Client: The target is an AsnC family transcriptional regulator from the Terrabacteria group.

Target sequence: MVESILRILEDEGQCSAADLAERLGGDEAEIAAQLEALENDHVILGYRTLIDWEKIDEKRIYAFIEVKATPERGHGFDRLGDHIARFHEVHAVHLVSGTHDLNVIVHGKDLREVALFVSEKLAPLHGVNSTATSFILKSYKLEDRVIETESEDRRLSVTP

Starting binder: GHNVRVKIDEEKTEDGKLNITATLRGKDKKYDEEIKKARKAVYDYFEEVKKKVPDANIVIIFEQ

Backbone model:
């Protein structure tokens, strides 16, 4: 039951306990309790809407940052990773295997804003030895959703 | 645009200074607006860095 609930939520986003009970043939009150427990235990981290910002003419760019760092004795990279995660510019932080230690994804209005975040806030952090920033030019798929080009959007809109 | 790629590498030297390298990849065409925008953004960024970190070592590399 729990796995089925989580798969529906992952695929469709937030659903009411009533909707889940109808789909799964279960008891609404029991499912509501299971949802509350999953949220309280932080199995469900939250709900978010996926947005293609390019289609609404909003200034937003993303960058991928490779970080090489010195691990802290007794803590590895956890304190650094937690610190980086608290910047509002940071979309994701991962400890990774490979030639660098952390992957950081950030957003900003333009190249200048992202680059200044790196030079002023990220690169100066204790334990950060080097950073390499690559700007994401186009996204083809995000969180299991294929991103279609603007020319394939056929939704009618009322215009003057 | 996707006609110009920008990469910015930063590392600390042994004496604690910053080495910052911006690499721009794409053909350097006078009429390509994307290249002009990317170059301006990089120059504007380095202008800010010089104000805030005046002893940073800054390098711009242009690749075809």
């Amino acid at each position: 039951m729990v796995e089925s609930i989580l798969r529906i939520l992952e695929d469709e986003g937030q659903c009411s306990a009533a909707d889940l009970a109808e789909r799964l043939g279960g008891d609404e009150a029991e499912i509501a309790a299971q949802l509350e427990a999953l949220e309280n235990d932080h199995v469900i981290l939250g709900y978010r809407t996926l947005i293609d910002w390019e289609k609404i003419d909003e200034k937003r760019i993303y960058a991928f940052i490779e970080v090489k760092a010195t691990p802290e004795r007794g803590h590895g990279f956890d304190r650094l990773g937690d610190h980086i995660a608290r910047f509002h510019e940071v979309h994701a932080v991962h400890l990774v295997s490979g030639t660098h230690d952390l992957n950081v994804i950030v957003h900003g209005k333009d190249l200048r804003e992202v680059a200044l975040f790196v030079s002023e806030k990220l690169a100066p952090l204790h334990g950060v030895n080097s950073t390499a920033t690559s700007f994401i030019l186009k996204s083809y798929k995000l969180e299991d959703r294929v991103i279609e080009t603007e020319s394939e959007d056929r939704r009618l809109s009322v215009t003057p | 645009g996707h006609n110009v790629r920008v990469k910015i590498d930063e590392e600390k030297t042994e004496d604690g200074k910053l080495n910052i390298t911006a690499t721009l990849r794409g053909k350097d065409k006078k009429y390509d607006e994307e290249i002009k925008k990317a170059r301006k953004a990089v120059y504007d960024y380095f202008e800010e860095v010089k104000k805030k970190v005046p002893d940073a070592n800054i390098v711009i590399i242009f690749e075809q």

Consultant: Every structure and outcome here comes from a computational prediction, not from an assay.

Client: Does K12→R, in the binder's first strand, make it bind the target better?

Consultant: No, it is predicted to bind worse. Arginine keeps the positive charge on a larger group, but neither design settles into a reliable position on the target, so there are no contacts to explain the drop.

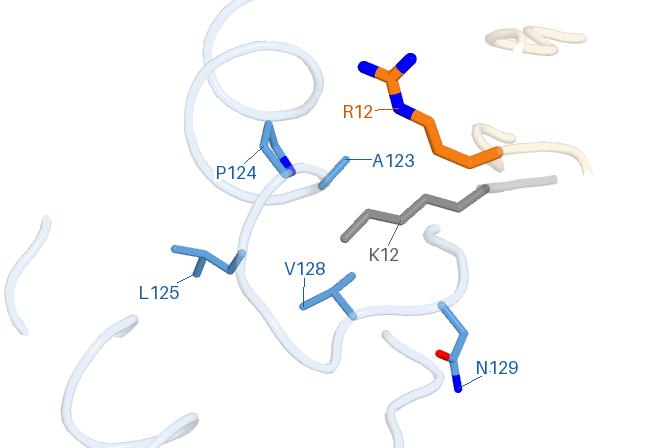
Binder K12→R near target A123, P124, L125, V128 and N129, with the old side chain gray, the new one orange and target residues blue. Throughout, dashed lines are the polar contacts of just the one model drawn; a bond that most other predictions lack is treated as absent in the text.

Client: Should K12→R/K52→R, which also changes the binder's helix, be considered a downgrade from the incumbent, the best design so far?

Consultant: Yes, a predicted downgrade from the starting design. Both charges are preserved, and the placement stays uncertain. K12→R already fares worse alone, so this round says little about position 52.

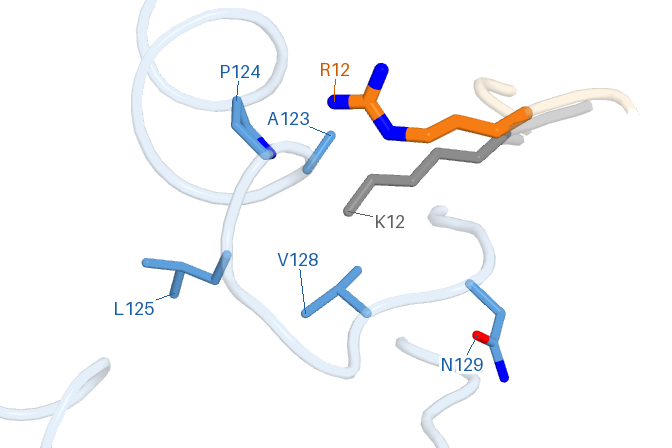
Binder K12→R near target A123, P124, L125, V128 and N129.

Client: Does V42→A/K52→R, both in the helix, weaken the interaction?

Consultant: Yes, the modelled interaction weakens. Alanine trims a hydrophobic side chain while arginine enlarges a basic one. With no dependable binding geometry before or after, I cannot say which matters.

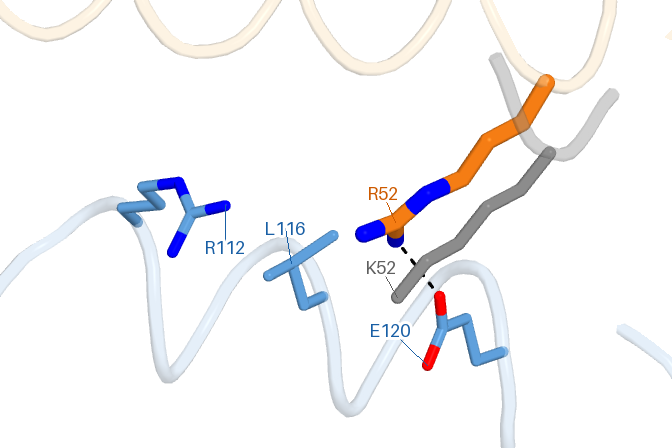
Binder K52→R near target R112, L116 and E120.

Client: Does K12→Y improve binding?

Consultant: No, predicted binding falls. An aromatic ring takes the place of the flexible, charged lysine, and the binder still finds no clear seat. That shows no cause, but the starting design favors lysine here over both tyrosine and arginine.

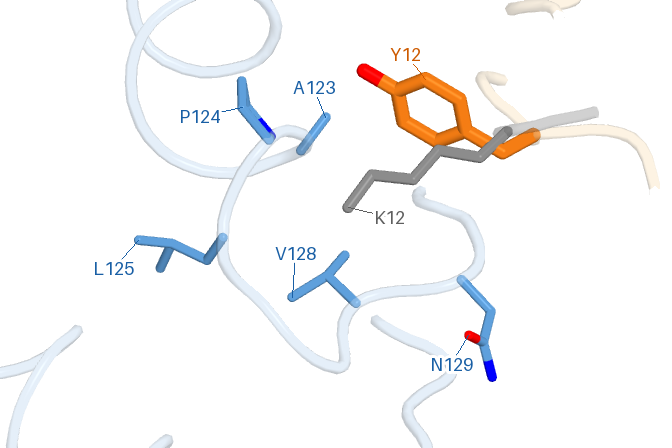
Binder K12→Y near target A123, P124, L125, V128 and N129.

Client: Is E48→K a step down from the incumbent?

Consultant: Yes, a step down in the predictions. It turns a negative charge on the binder's helix positive. Unfavorable electrostatics could be responsible, but that is a guess while both complexes remain ill defined.

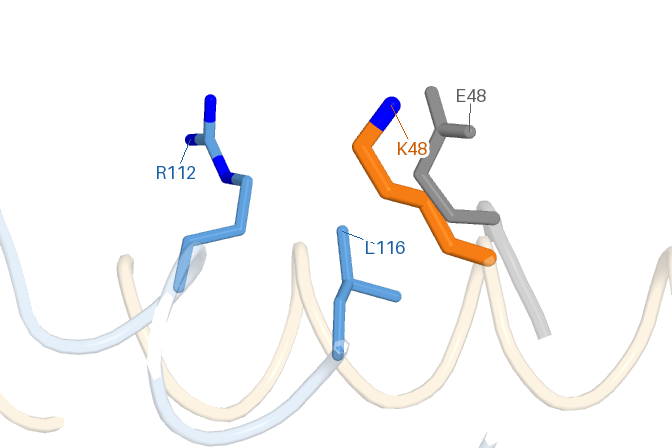
Binder E48→K near target R112 and L116.

Client: Does K7→L, in the first strand, loosen the interaction?

Consultant: No, the computed interaction is essentially unaffected. Exchanging a charge for a hydrophobic side chain leaves the docking as uncertain as before, and the replacement is not kept.

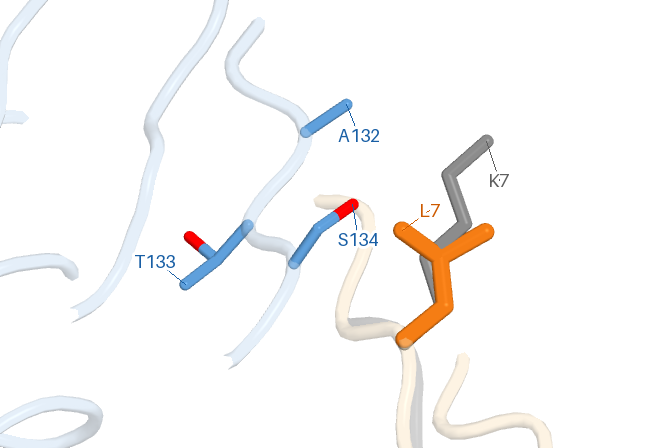
Binder K7→L near target A132, T133 and S134.

Client: Does L18→T, in the second strand, help the binder bind?

Consultant: No, predicted binding stays about the same. The leucine has no trustworthy placement against the target, and the smaller, more polar threonine makes no lasting contact with it. The starting design remains the incumbent.

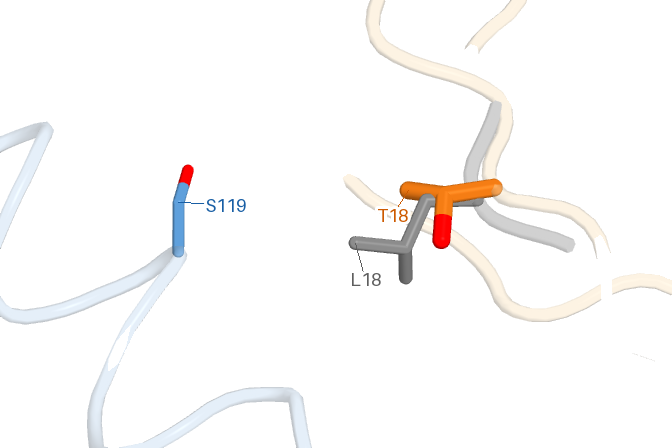
Binder L18→T near target S119.

Client: Should Y45→R count as a downgrade?

Consultant: Yes, a computed downgrade. The binder's helix loses an aromatic ring and gains a positive charge. Either could matter, and neither version docks clearly enough to tell.

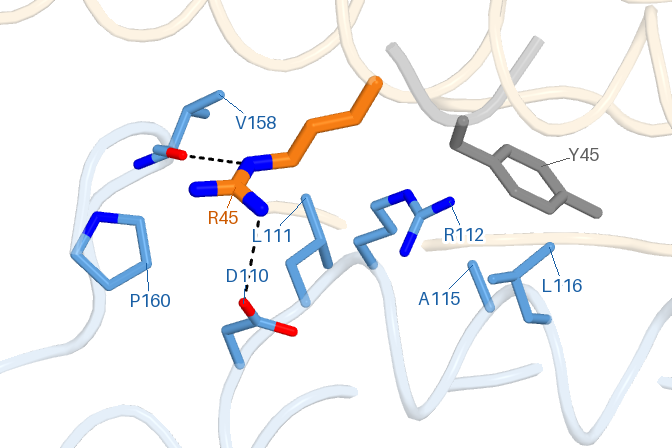
Binder Y45→R near target D110, L111, R112, A115, L116, V158 and P160.

Client: Does E11→N/E48→Y weaken the interaction?

Consultant: Yes, it is predicted to weaken. The pair removes an acid from the first strand and another from the helix, without resolving where the binder sits. As with E48→K, losing the acid at 48 accompanies a drop, though E11→N may contribute.

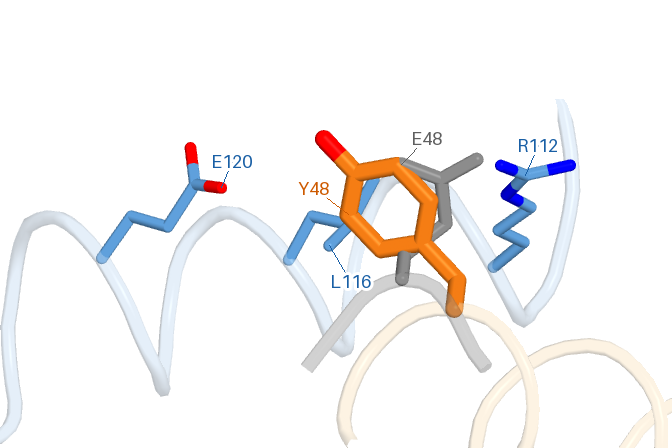
Binder E48→Y near target R112, L116 and E120.

Client: Does E48→D make the binder bind better?

Consultant: Yes, predicted binding goes up, and this becomes the incumbent. The complex now has a defined arrangement, in which binder D48 forms a salt bridge with R112 and rests against L116, both on a target helix. Glutamate carries the same charge, so I infer that the shorter side chain positions it better. The nearby arginine would also help explain why lysine fares poorly here.

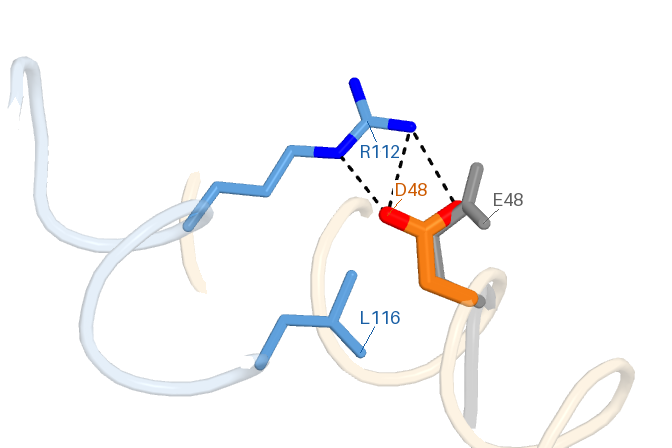
Binder E48→D near target R112 and L116.

Client: Is K37→A, in the helix, a downgrade from this incumbent?

Consultant: Yes, a modelled downgrade. Neither lysine nor alanine keeps in contact with the target, but elsewhere binder L18 loses its packing against target A123. The effect may be indirect, through a shift in how the binder sits; the contacts at 37 do not account for it.

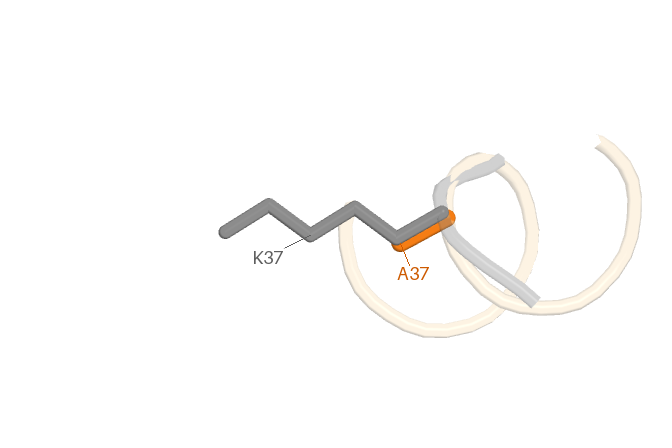
Binder K37→A, with no target residue close enough to be drawn.

Client: Does I8→L weaken the interaction?

Consultant: Yes, it weakens the predicted interaction. In the incumbent, binder I8 makes a backbone hydrogen bond with T133 on a target strand and lies against F135. With leucine, the defined arrangement is lost. The two are the same size, so shape probably matters: isoleucine branches close to the backbone, which suits a strand and may fit the phenylalanine ring better.

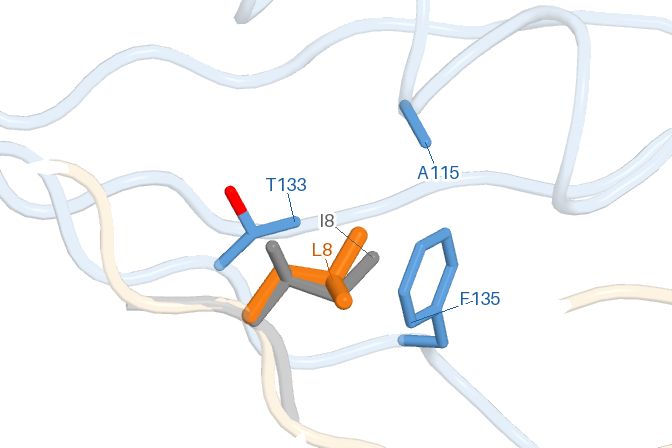
Binder I8→L near target A115, T133 and F135.

Client: Does H2→Y, in a loop at the binder's N-terminus, strengthen binding?

Consultant: No, computed binding is about the same. Histidine leans on target L137, and tyrosine keeps that contact while also reaching K138. Either ring seems adequate here, and the added contact brings no clear gain, so H2 stays.

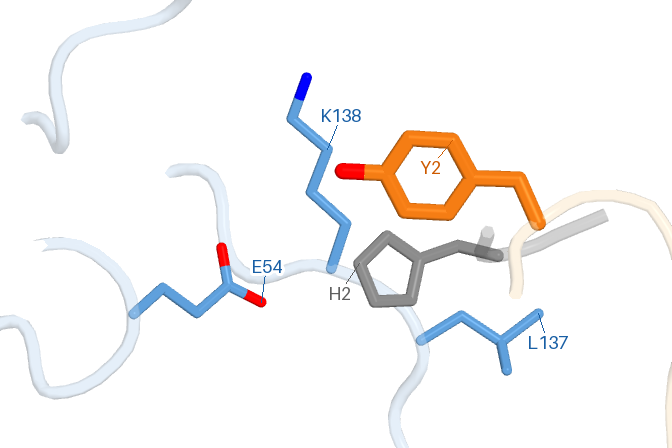
Binder H2→Y near target E54, L137 and K138.

Client: Should K12→E be considered a downgrade?

Consultant: Yes, a large predicted downgrade. In the incumbent, the side chain of binder K12 hydrogen-bonds to the backbone of L125 and V128 in a target loop, while its own backbone pairs with N129. With glutamate, the binder no longer docks reliably. Lysine's amine probably donates to the loop's carbonyl oxygens, which a negatively charged carboxylate cannot do and would tend to repel.

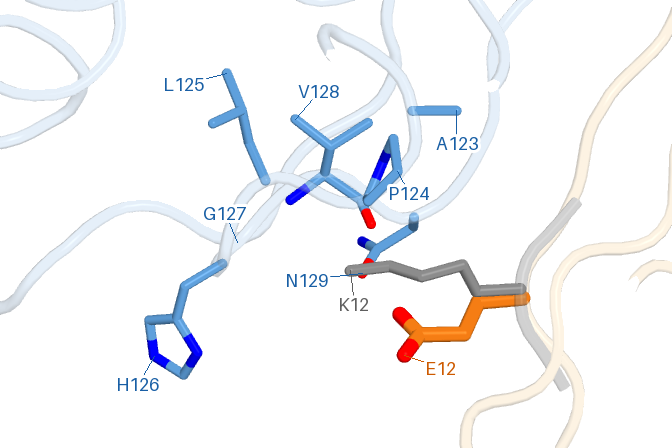
Binder K12→E, with the variant laid onto the earlier design's pose, near the target stretch from A123 to N129.

Client: Does K12→L weaken the interaction?

Consultant: Yes, the modelled interaction weakens sharply. Leucine has no side-chain donor for target L125 and V128, and the placement again becomes uncertain. Since a neutral residue also costs so much, repulsion alone is unlikely to explain the glutamate result. Arginine can donate, yet fares worse in the starting design, so the size and shape of lysine's tip may count too.

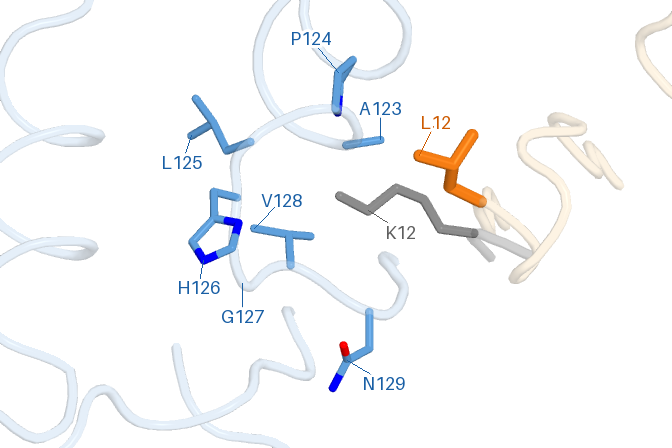
Binder K12→L near the target stretch from A123 to N129.

Client: Does E10→I, in the first strand, make the binder bind better?

Consultant: Yes, predicted binding rises greatly, and the incumbent now carries E10→I/E48→D. Binder E10 hydrogen-bonds to target S119 and lies against S119 and A123. Isoleucine gives up that bond, keeps the packing and extends it to V118, while the backbone pairing with target T131 survives. Elsewhere, binder L18 shifts from target A123 to S119, and binder E11 loses contact with target S130.

My inference is that this largely nonpolar patch suits a hydrophobic, strand-favoring side chain better than a charge that must shed water to fit.

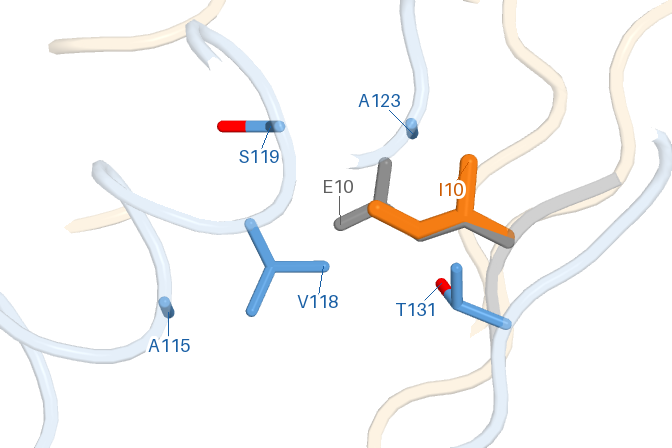
Binder E10→I near target A115, V118, S119, A123 and T131.

Client: With I10 in place, is K12→L a downgrade?

Consultant: Yes, a large one in the predictions. Binder K12 now hydrogen-bonds to the backbone of target A123 and P124 as well as L125 and V128, and still pairs with N129. Leucine leaves the complex without a dependable geometry. The better packing at 10 apparently cannot make up for losing this polar anchor.

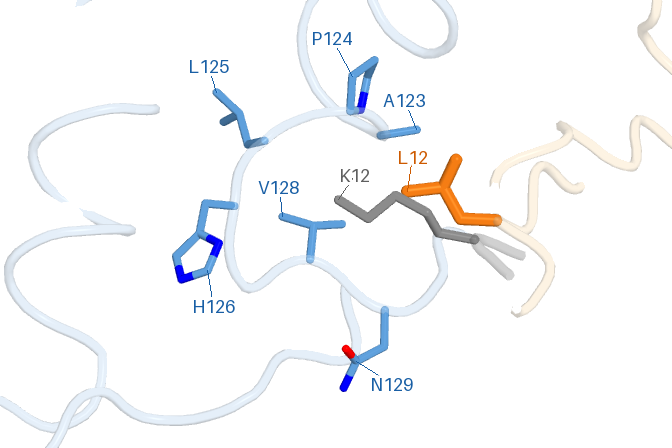
Binder K12→L near target A123, P124, L125, H126, V128 and N129.

Client: Does V53→R/I58→L weaken the interaction?

Consultant: No, the predicted interaction tightens, and both replacements are kept. Binder V53, in the loop after the helix, has no regular contact with the target, and arginine only grazes target S119 and P124. Position 58, in the third strand, makes no sustained target contact with either side chain. Elsewhere, binder Y45 gains a hydrogen bond to the backbone of target A115. A small repositioning of the binder's helix could explain the gain, but neither replacement can be credited alone.

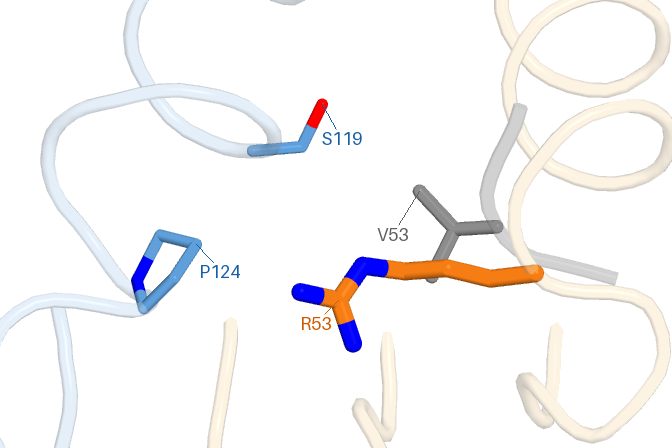
Binder V53→R near target S119 and P124.

Client: Which design is best overall?

Consultant: The one carrying E10→I/E48→D/V53→R/I58→L. It is predicted to bind far better than the starting design, and its modelled interface is well defined.

Its sequence: GHNVRVKIDIEKTEDGKLNITATLRGKDKKYDEEIKKARKAVYDYFEDVKKKRPDANLVIIFEQ

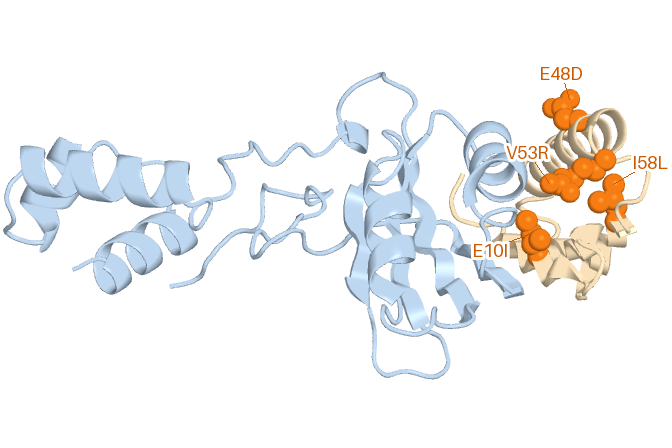
The whole final complex, with the target pale blue, the binder pale orange and the side chains that differ from the start as orange spheres.

Client: What does this target want from a binder?

Consultant: The predictions favor a strand that pairs with the target's own, through backbone hydrogen bonds from binder positions 8, 10 and 12 to target T133, T131 and N129. Along it they favor isoleucine at 8 against target F135, a hydrophobic side chain such as isoleucine at 10 against V118, S119 and A123, and lysine at 12 to bond with the backbone of the target loop from A123 to V128. Binder V6 adds packing on target L111 and F135, though no round varies it, and either histidine or tyrosine at 2 covers target L137.

On the binder's helix, they favor a short acid at 48, paired with target R112 and resting on L116. They also favor tyrosine at 45, whose ring lies across target A115, L116 and S119 while it hydrogen-bonds to S119 and the A115 backbone.

They argue against replacing K12, especially with an acidic or hydrophobic residue, and against leucine at 8, glutamate at 10, or a positive charge at 45 or 48. Positions with little or no target contact also need care: the predictions favor keeping K37, and support R53 and L58 only as a pair.